The starting design is a 74-residue minibinder that lays two helices and their connecting loop against the kinase domain of the serine/threonine-protein kinase ATG1 from Sclerotinia sclerotiorum. All structures and effects on binding described here are computed predictions, not measurements.

Target sequence: FTINEEIGKGSFATVYRGTHVPSGSLVAIKSVNLGRLNKKLKDNLYVEIEILKSLHHPHIVALMDCRESTSHIHLMMEYCELGDLSYFIKKRDKLADNPSLFDMIRKYPMPVDGGLNQVVVRHFFKQLSSAMEFLRDRDFVHRDVKPQNLLLIPSPDWMAKSKNGPEAMKASKESIVPMVGINSLPMLKLADFGFARSLPSTSLAETLCGSPLYMAPEILRYEKYDARADLWSIGTVLYEMMTGKPPFRAANHVELLRKIEQNEDEIRFPSKTVFSRDLKDIARRFLKKRPEDRITFPEYFAHPVV

Starting design: QKINLKDLTKRELLIYLITYAIQYLAQKFLLDDDEIYEIIEQQKEIAKESKNKDDFIKKFIKYLKEKEDFYKNQ

Computed backbone of the complex, before any changes:
């Protein structure tokens, strides 16, 4: 593998676009500085790497290979050339400039008030939900579900027709879980799952430095939490796909928590867009302040929108 | 940083100071989960033992300096 340009940076790691030399295929390379990790963190990281290598799902970013040097460990991950869902929502007016997205924009025009077309919302939500069901069957908690961790690749239909330029490297093993959604729309892939578990202190610190718009209120209060925290985060992502903005916004986490706690679990959809009842229903059922009031996982995965 | 500490409730001050301690120490040292939860629980105990907000802030600064010195010697 060769390392090309930097595409991201965190406290423990830098992410680069890279090339698999034998095939010429594109990869994402996450370089972790081992000198910054104590023995416990290194041991946890190695356990998480082996788990990630074994996870094969069409809507989870694959870990393809791992290369260790004396100073770094390099994780060769699936490259998602369309970037993240946050960009997709915020720059929706520029999406037609990408040839792979032109027909999507024509067929599914974006609402005037913001957000994504409801067909596209349902498509991405089904894919996120498929990934979350796979993780829940294995008792994983992500804790950091947000649009920035939802990466996108061109549609299967576009990939089948396109022969331009280097292609993203594909995982060596196919998932036994089928892909979901519409083959003419981009595919969503959940990222950063394993690293949130292995390096949670840094991820929590980095998130709280900004405005943690997608974090469950129990996490913002530094209380014990479980997988139901992910339900809140999924709800905030769904709401932002629908409306163009997260349901609660503030400059810092203290003000964010105030806004959440002052709300009486009344989630409003201010828009000229008429949202379907089932989308509003599930969004409201995710966005309950108390974890025990949220939709249960069986109810979630049986919901008509899923 | 932009928050007036006197305008915060005691609960809000606790949340703010835990966050600051995590950010400050994480910038200088790489902390594992056990170390982060220790900071969280210790700050909750300090808040319980403090007479008022000013007393809490003084004890928080003392704790922060002690943990910084501890981690420097690791």
């Amino acid at each position: 593998f060769t390392i090309n340009e930097e595409i991201g940076k965190g406290s423990f790691a830098t992410v680069y676009r890279g090339t698999h030399v034998p095939s010429g295929s594109l990869v994402a390379i996450k370089s972790v500085n081992l000198g910054r990790l104590n023995k416990k963190l290194k041991d946890n990281l190695y356990v998480e790497i082996e788990i990630l290598k074994s996870l094969h799902h069409p809507h989870i970013v694959a870990l393809m290979d791992c290369r260790e040097s004396t100073s770094h460990i390099h994780l060769m991950m699936e490259y998602c050339e369309l970037g993240d869902l946050s960009y997709f929502i915020k720059k929706r007016d520029k999406l037609a400039d990408n040839p792979s997205l032109f027909d999507m924009i024509r067929k599914y025009p974006m609402p005037v008030d913001g957000g994504l077309n409801q067909v596209v919302v349902r498509h991405f939500f089904k894919q996120l939900s498929s990934a979350m069901e796979f993780l829940r069957d294995r008792d994983f908690v992500h804790r950091d579900v947000k649009p920035q961790n939802l990466l996108l690749i061109p549609s299967p239909d576009w990939m089948a027709k396109s022969k331009n330029g280097p292609e993203a490297m594909k995982a060596s093993k196919e998932s036994i879980v089928p892909m979901v959604g519409i083959n003419s729309l981009p595919m969503l892939k959940l990222a950063d799952f394993g690293f949130a578990r292995s390096l949670p202190s840094t991820s929590l610190a980095e998130t709280l430095c900004g405005s943690p718009l997608y974090m469950a209120p129990e996490i913002l209060r530094y209380e014990k939490y479980d997988a139901r925290a992910d339900l809140w985060s999924i709800g905030t992502v769904l709401y932002e796909m629908m409306t163009g903005k997260p349901p609660f916004r503030a400059a810092n986490h203290v003000e964010l928590l105030r806004k959440i706690e002052q709300n009486e679990d009344e989630i409003r959809f201010p828009s000229k867009t008429v949202f379907s009842r089932d989308l509003k229903d599930i969004a409201r059922r995710f966005l309950k302040k108390r974890p025990e009031d949220r939709i249960t996982f069986p109810e979630y995965f049986a919901h008509p929108v899923v | 940083q932009k928050i007036n500490l006197k305008d915060l409730t005691k609960r809000e001050l606790l949340i703010y100071l835990i966050t600051y301690a995590i950010q400050y120490l994480a910038q200088k040292f790489l902390l594992d989960d056990d170390e982060i939860y220790e900071i969280i629980e210790q700050q909750k105990e300090i808040a319980k033992e403090s007479k008022n907000k000013d007393d809490f802030i003084k004890k928080f600064i003392k704790y922060l300096k002690e943990k910084e010195d501890f981690y420097k010697n690791q």

From the binder's first helix, Ile15, Ile18, Thr19 and Ile22 gather around target Tyr222, joined by Ile40 and Lys44 from the second. Near the start of the first helix, Arg11 and Glu12 form salt bridges with target Glu261 and Arg258. In the connecting loop, Leu30 rests on a largely nonpolar patch around target Leu37 and Leu41. This design serves as the current lead until another outperforms it.

## Design 1: Q23K, L30E, I40S

Binder Gln23 hydrogen-bonds to the backbone of target Leu208 and touches Cys209. Leu30 lies against target Phe12, Arg36, Leu37 and Leu41, and Ile40 against target Tyr222. Changing all three is predicted to impair binding severely, leaving no reliable pose. Polar groups probably suit the two hydrophobic sites poorly, though the lysine may also contribute.

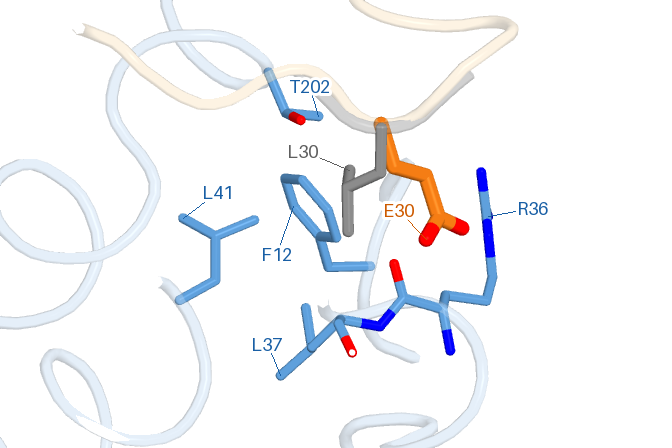
L30E overlaid on the lead's pose near target Phe12, Leu37 and Leu41, with the old side chain gray, the new one orange and target residues blue. Each close-up shows one of several predicted models, with close polar atoms joined by dashes; the description keeps to bonds found in a majority of the models.

## Design 2: E12R, I15L, D32T

Binder Glu12 touches target Val254 and pairs with Arg258, while Ile15 meets target Arg221 and Tyr222, and Asp32 meets target Leu41. The design underperforms by a wide margin in silico and cannot be placed with confidence. Arginine at position 12 would face a like charge, a plausible cause that cannot be separated from the other changes.

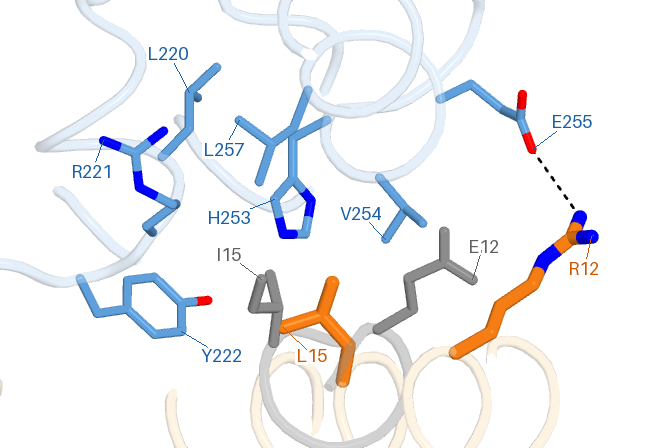
I15L and E12R with target Arg221, Tyr222 and Val254.

## Design 3: E12S, I18V, Y37H

These changes remove the charge of binder Glu12, shorten Ile18 where it meets target Tyr222, and replace Tyr37, which only grazes target Tyr225. Predicted binding is greatly impaired, and no dependable complex emerges. A lost salt bridge and thinner packing against the target's tyrosine ring could both be responsible.

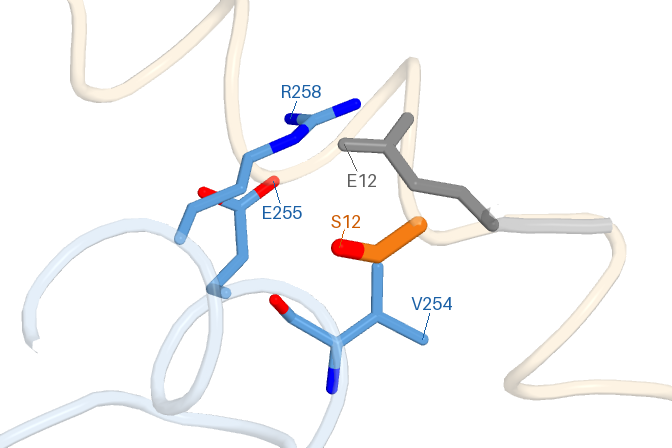
E12S superimposed on the lead's pose beside target Val254, Glu255 and Arg258.

## Design 4: L8I, I15F, Y16Q

Binder Leu8 brushes target Val254 and Arg258, Ile15 sits against target Arg221 and Tyr222, and Tyr16 covers target Val254. In silico, this combination falls far below the current lead, with its placement unresolved. Phenylalanine may be too bulky for position 15, and glutamine offers less nonpolar surface than the tyrosine it replaces.

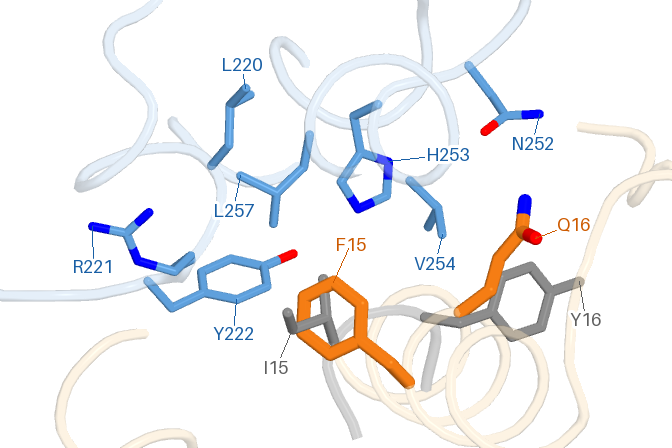
I15F and Y16Q near target Arg221, Tyr222 and Val254.

## Design 5: I22V, Q23N, L31Q

Binder Ile22 contacts target Ala205 and Tyr222, Gln23 bonds to the backbone of target Leu208, and Leu31 lightly touches target Ser201. The changes are predicted to impair binding.

The binder shifts, with Val22 keeping only target Ala205 and Asn23 merely grazing target Cys209. Gln31 hydrogen-bonds to target Arg36 and Asn38, and binder Asp33 pairs with target Arg143, but Leu30 leaves target Phe12 and Arg36. The new polar contacts apparently fail to repay what the shorter side chains and the shift give up.

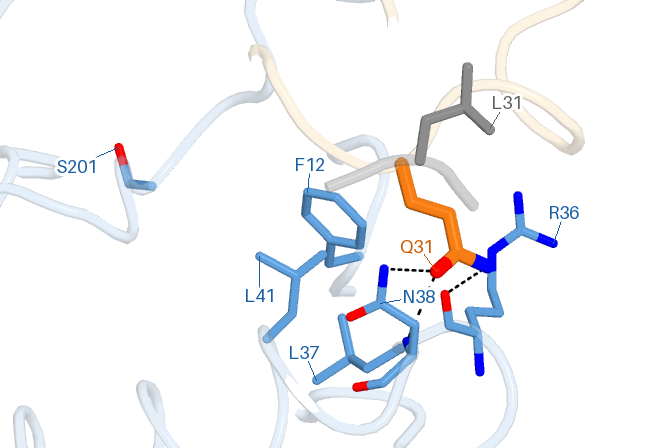
L31Q among target Arg36, Leu37, Asn38 and Leu41.

## Design 6: I3V, Y16E

Binder Ile3 and Tyr16 both lean on target Val254, and Ile3 also reaches target Asn252. The design underperforms sharply in silico, without a trustworthy pose. Trimming one side chain and charging the other probably weakens the hydrophobic cover over that valine.

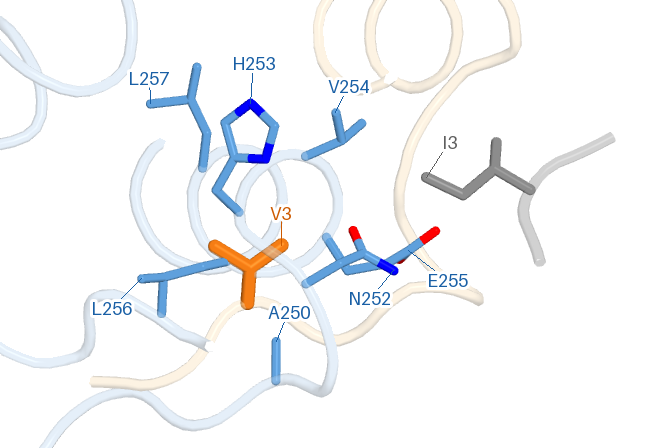
I3V laid onto the lead's pose near target Asn252 and Val254.

## Design 7: E12D, L30S

Binder Glu12, the partner of target Arg258, becomes a shorter acid, and Leu30 on the nonpolar patch becomes serine. Together they are predicted to impair binding heavily, and the binder's position is uncertain. Serine likely cannot fill the leucine's space, while aspartate may keep the charge but lack the reach.

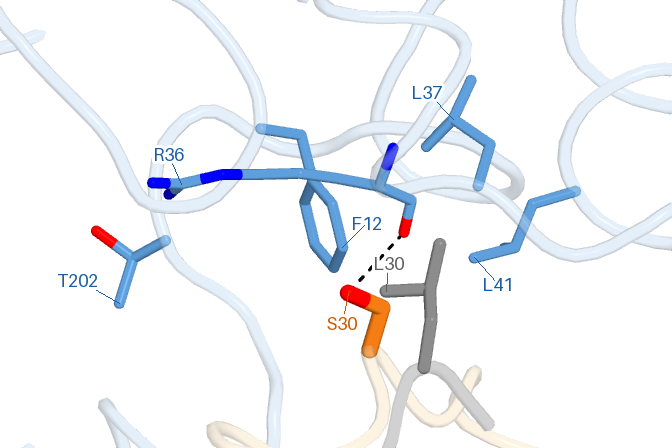
L30S facing target Phe12, Arg36, Leu37 and Leu41.

## Design 8: Q23H, D32S, E35D

Binder Gln23 bonds to the target backbone at Leu208, Asp32 touches target Leu41, and Glu35 has no lasting partner. The design greatly underperforms in silico and yields no credible arrangement. A rigid histidine ring may be unable to reproduce glutamine's hydrogen bond, although that change is not tested alone.

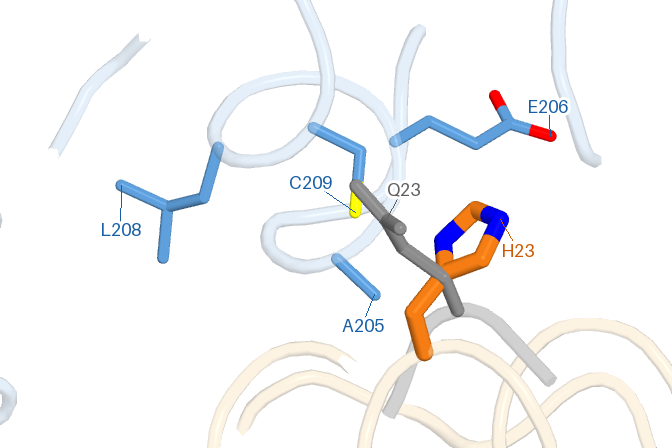
Q23H next to target Leu208 and Cys209.

## Design 9: I15N, D32L

Binder Ile15, against target Arg221 and Tyr222, turns polar, whereas Asp32, against target Leu41, turns hydrophobic. The pair is predicted to impair binding strongly, and its contacts cannot be read reliably. Burying asparagine may be costly, and the aspartate might help to shape the turn into the second helix.

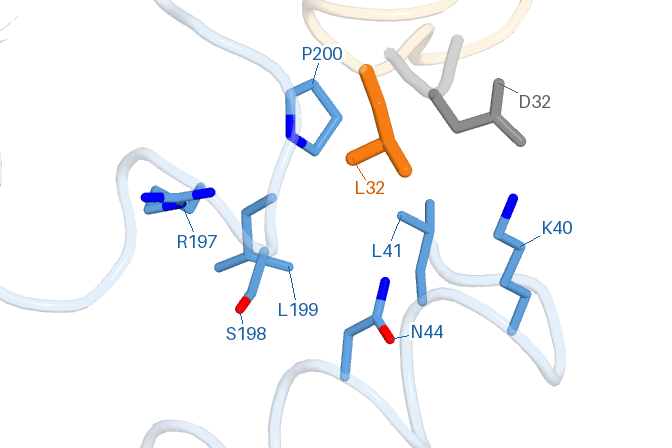
D32L near target Lys40, Leu41 and Arg197.

## Design 10: R11Q, E12D

Binder Arg11 pairs with target Glu261 but also lies near the like charge of target Arg221, and Glu12 pairs with target Arg258. With both changed, the design underperforms badly in silico and finds no convincing pose. Disturbing neighbouring salt bridges together may loosen this end of the helix.

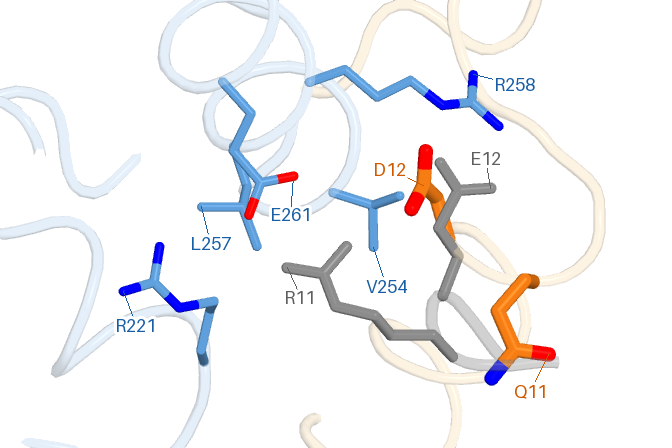
R11Q and E12D overlaid on the lead's pose with target Arg221, Arg258 and Glu261.

## Design 11: I18Y, L30Y, D32F

Aromatic rings replace binder Ile18, which contacts target Tyr222, and Leu30 and Asp32, which share target Leu41. Predicted binding is severely impaired, with no well-defined complex. Crowding is a reasonable inference, since a site that accepts an aliphatic side chain need not have room for a ring.

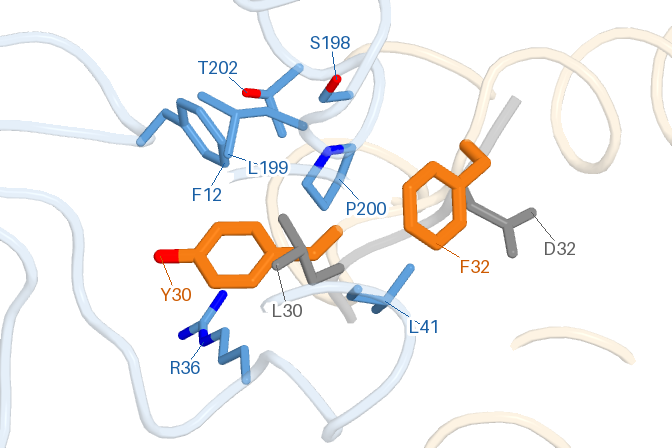
L30Y and D32F beside target Phe12, Arg36 and Leu41.

## Design 12: R11D, E35K

Both changes reverse a charge, at binder Arg11, near target Arg221 and Glu261, and at Glu35, which makes no persistent contact. The design outperforms the starting sequence by a large margin in silico and becomes the current lead, carrying both changes forward.

Neither new residue holds a steady target contact. Elsewhere, binder Asp33 gains a salt bridge to target Arg143, and Asp33 and Ile36 settle against target Leu204. Binder Tyr16, Thr19 and Ile22 lose interactions with target Val254, His253 and Tyr222, respectively. Relief of repulsion near target Arg221 could help, as could a lysine in the binder's very acidic stretch, but the contacts do not settle the cause.

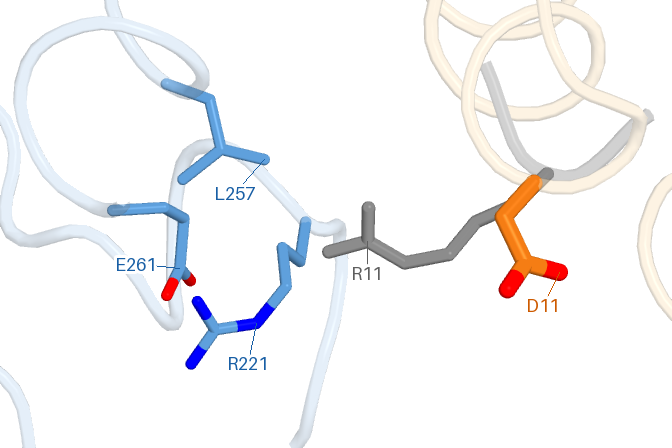
R11D with target Arg221, Leu257 and Glu261.

## Design 13: D34E, I36F

In the current lead, binder Asp34 forms a salt bridge with target Lys40, and Ile36 nestles against target Leu204 and Ala205. Enlarging both is predicted to impair binding greatly, and the pose becomes unreliable. The ring may not fit, or the longer acid may misalign the charge pair.

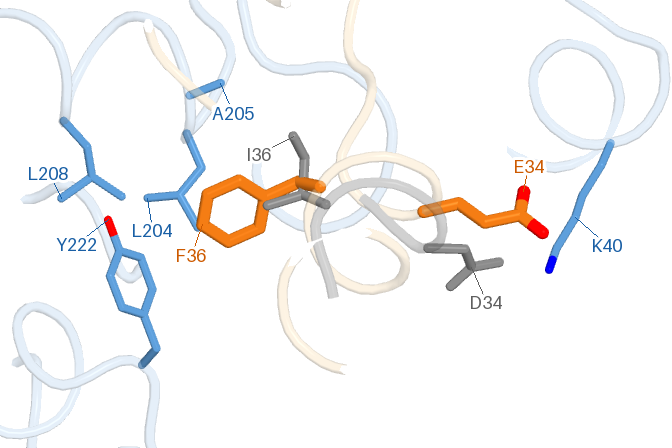
I36F and D34E near target Lys40, Leu204 and Ala205.

## Design 14: L31D, D32E

Binder Leu31 now skims target Ala205, while Asp32 still touches target Leu41. This design underperforms steeply in silico, with no secure placement. Such modest contacts hardly explain the loss, though another acid in an already acidic segment could distort the loop.

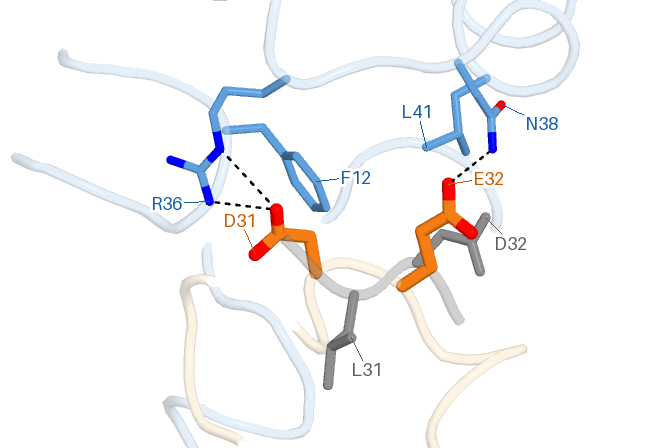
D32E and L31D beside target Arg36, Asn38 and Leu41.

## Design 15: D11R, L17F, I36V

Binder Asp11 and Leu17 have no stable target partners, and Ile36 lies on target Leu204 and Ala205. The combination is predicted to impair binding and is not kept.

Arg11 recovers its bridge to target Glu261 and its proximity to Arg221, and Val36 preserves the isoleucine's contacts. Binder Gln23 gains a bond to the backbone of target Leu208, while Ile15 loses target Arg221. These contacts offer no clear explanation, but Phe17 might disturb the binder's own packing.

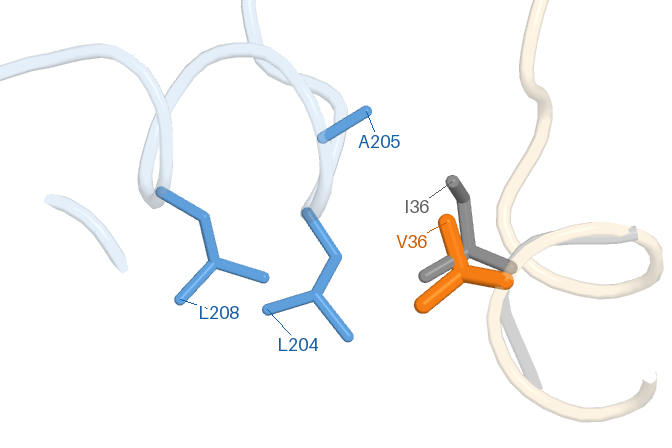
I36V against target Leu204, Ala205 and Leu208.

## Design 16: D11R, I36V, Y37W

The same changes at binder positions 11 and 36 now accompany replacement of Tyr37, which in the current lead touches target Leu204 and hydrogen-bonds to Tyr225. This design is predicted to improve binding and takes the lead.

Trp37 gives up the hydrogen bond but spreads across target Leu204, Tyr222, Glu223, Lys224 and Tyr225. Arg11 and Val36 behave as in design 15, and binder Leu31 settles onto target Ala205. The broad indole surface is the likeliest source of the gain, although the two designs also differ at position 17.

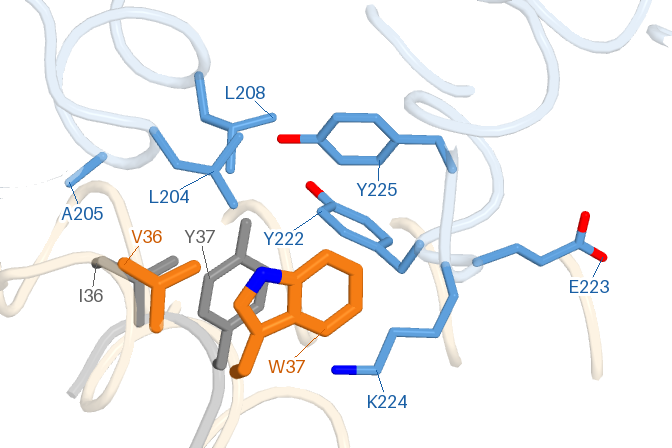
Y37W and I36V with target Leu204, Ala205, Tyr222 and Tyr225.

## What the predictions favor

Design 16 is the best overall and far outperforms the starting design in silico, with a confidently modelled interface. Because position 11 returns to arginine, its net changes are E35K, I36V and Y37W.

Final design: QKINLKDLTKRELLIYLITYAIQYLAQKFLLDDDKVWEIIEQQKEIAKESKNKDDFIKKFIKYLKEKEDFYKNQ

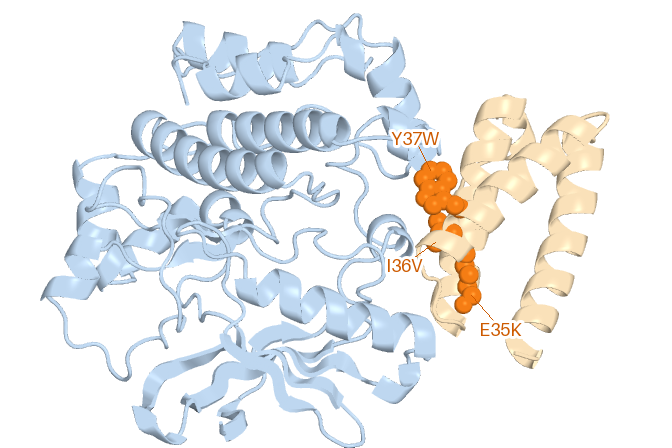
The final complex, with the target pale blue, the binder pale orange and side chains that differ from the start as orange spheres.

The predictions favor a binder that surrounds target Tyr222 with aliphatic side chains at positions 15, 18 and 40 and a broad aromatic at 37. Compact hydrophobic residues at 22 and 36 suit the surface around target Ala205, and leucine at 30 suits the patch of target Phe12, Leu37 and Leu41. Hydrogen bonds run from binder Thr19 to target Tyr222, and from Gln23 and Lys44 to the target backbone. Acids at binder positions 12, 33 and 34 meet target Arg258, Arg143 and Lys40. Both improved designs carry Lys35, without a steady contact, whereas they carry opposite charges at position 11.

Because changes always come in groups, the cautions apply to combinations. The predictions disfavor those that make the hydrophobic contacts polar, replace binder Glu12 or Gln23 even conservatively, alter the loop at positions 30 to 32, or put aromatic rings at 15, 18 or 36.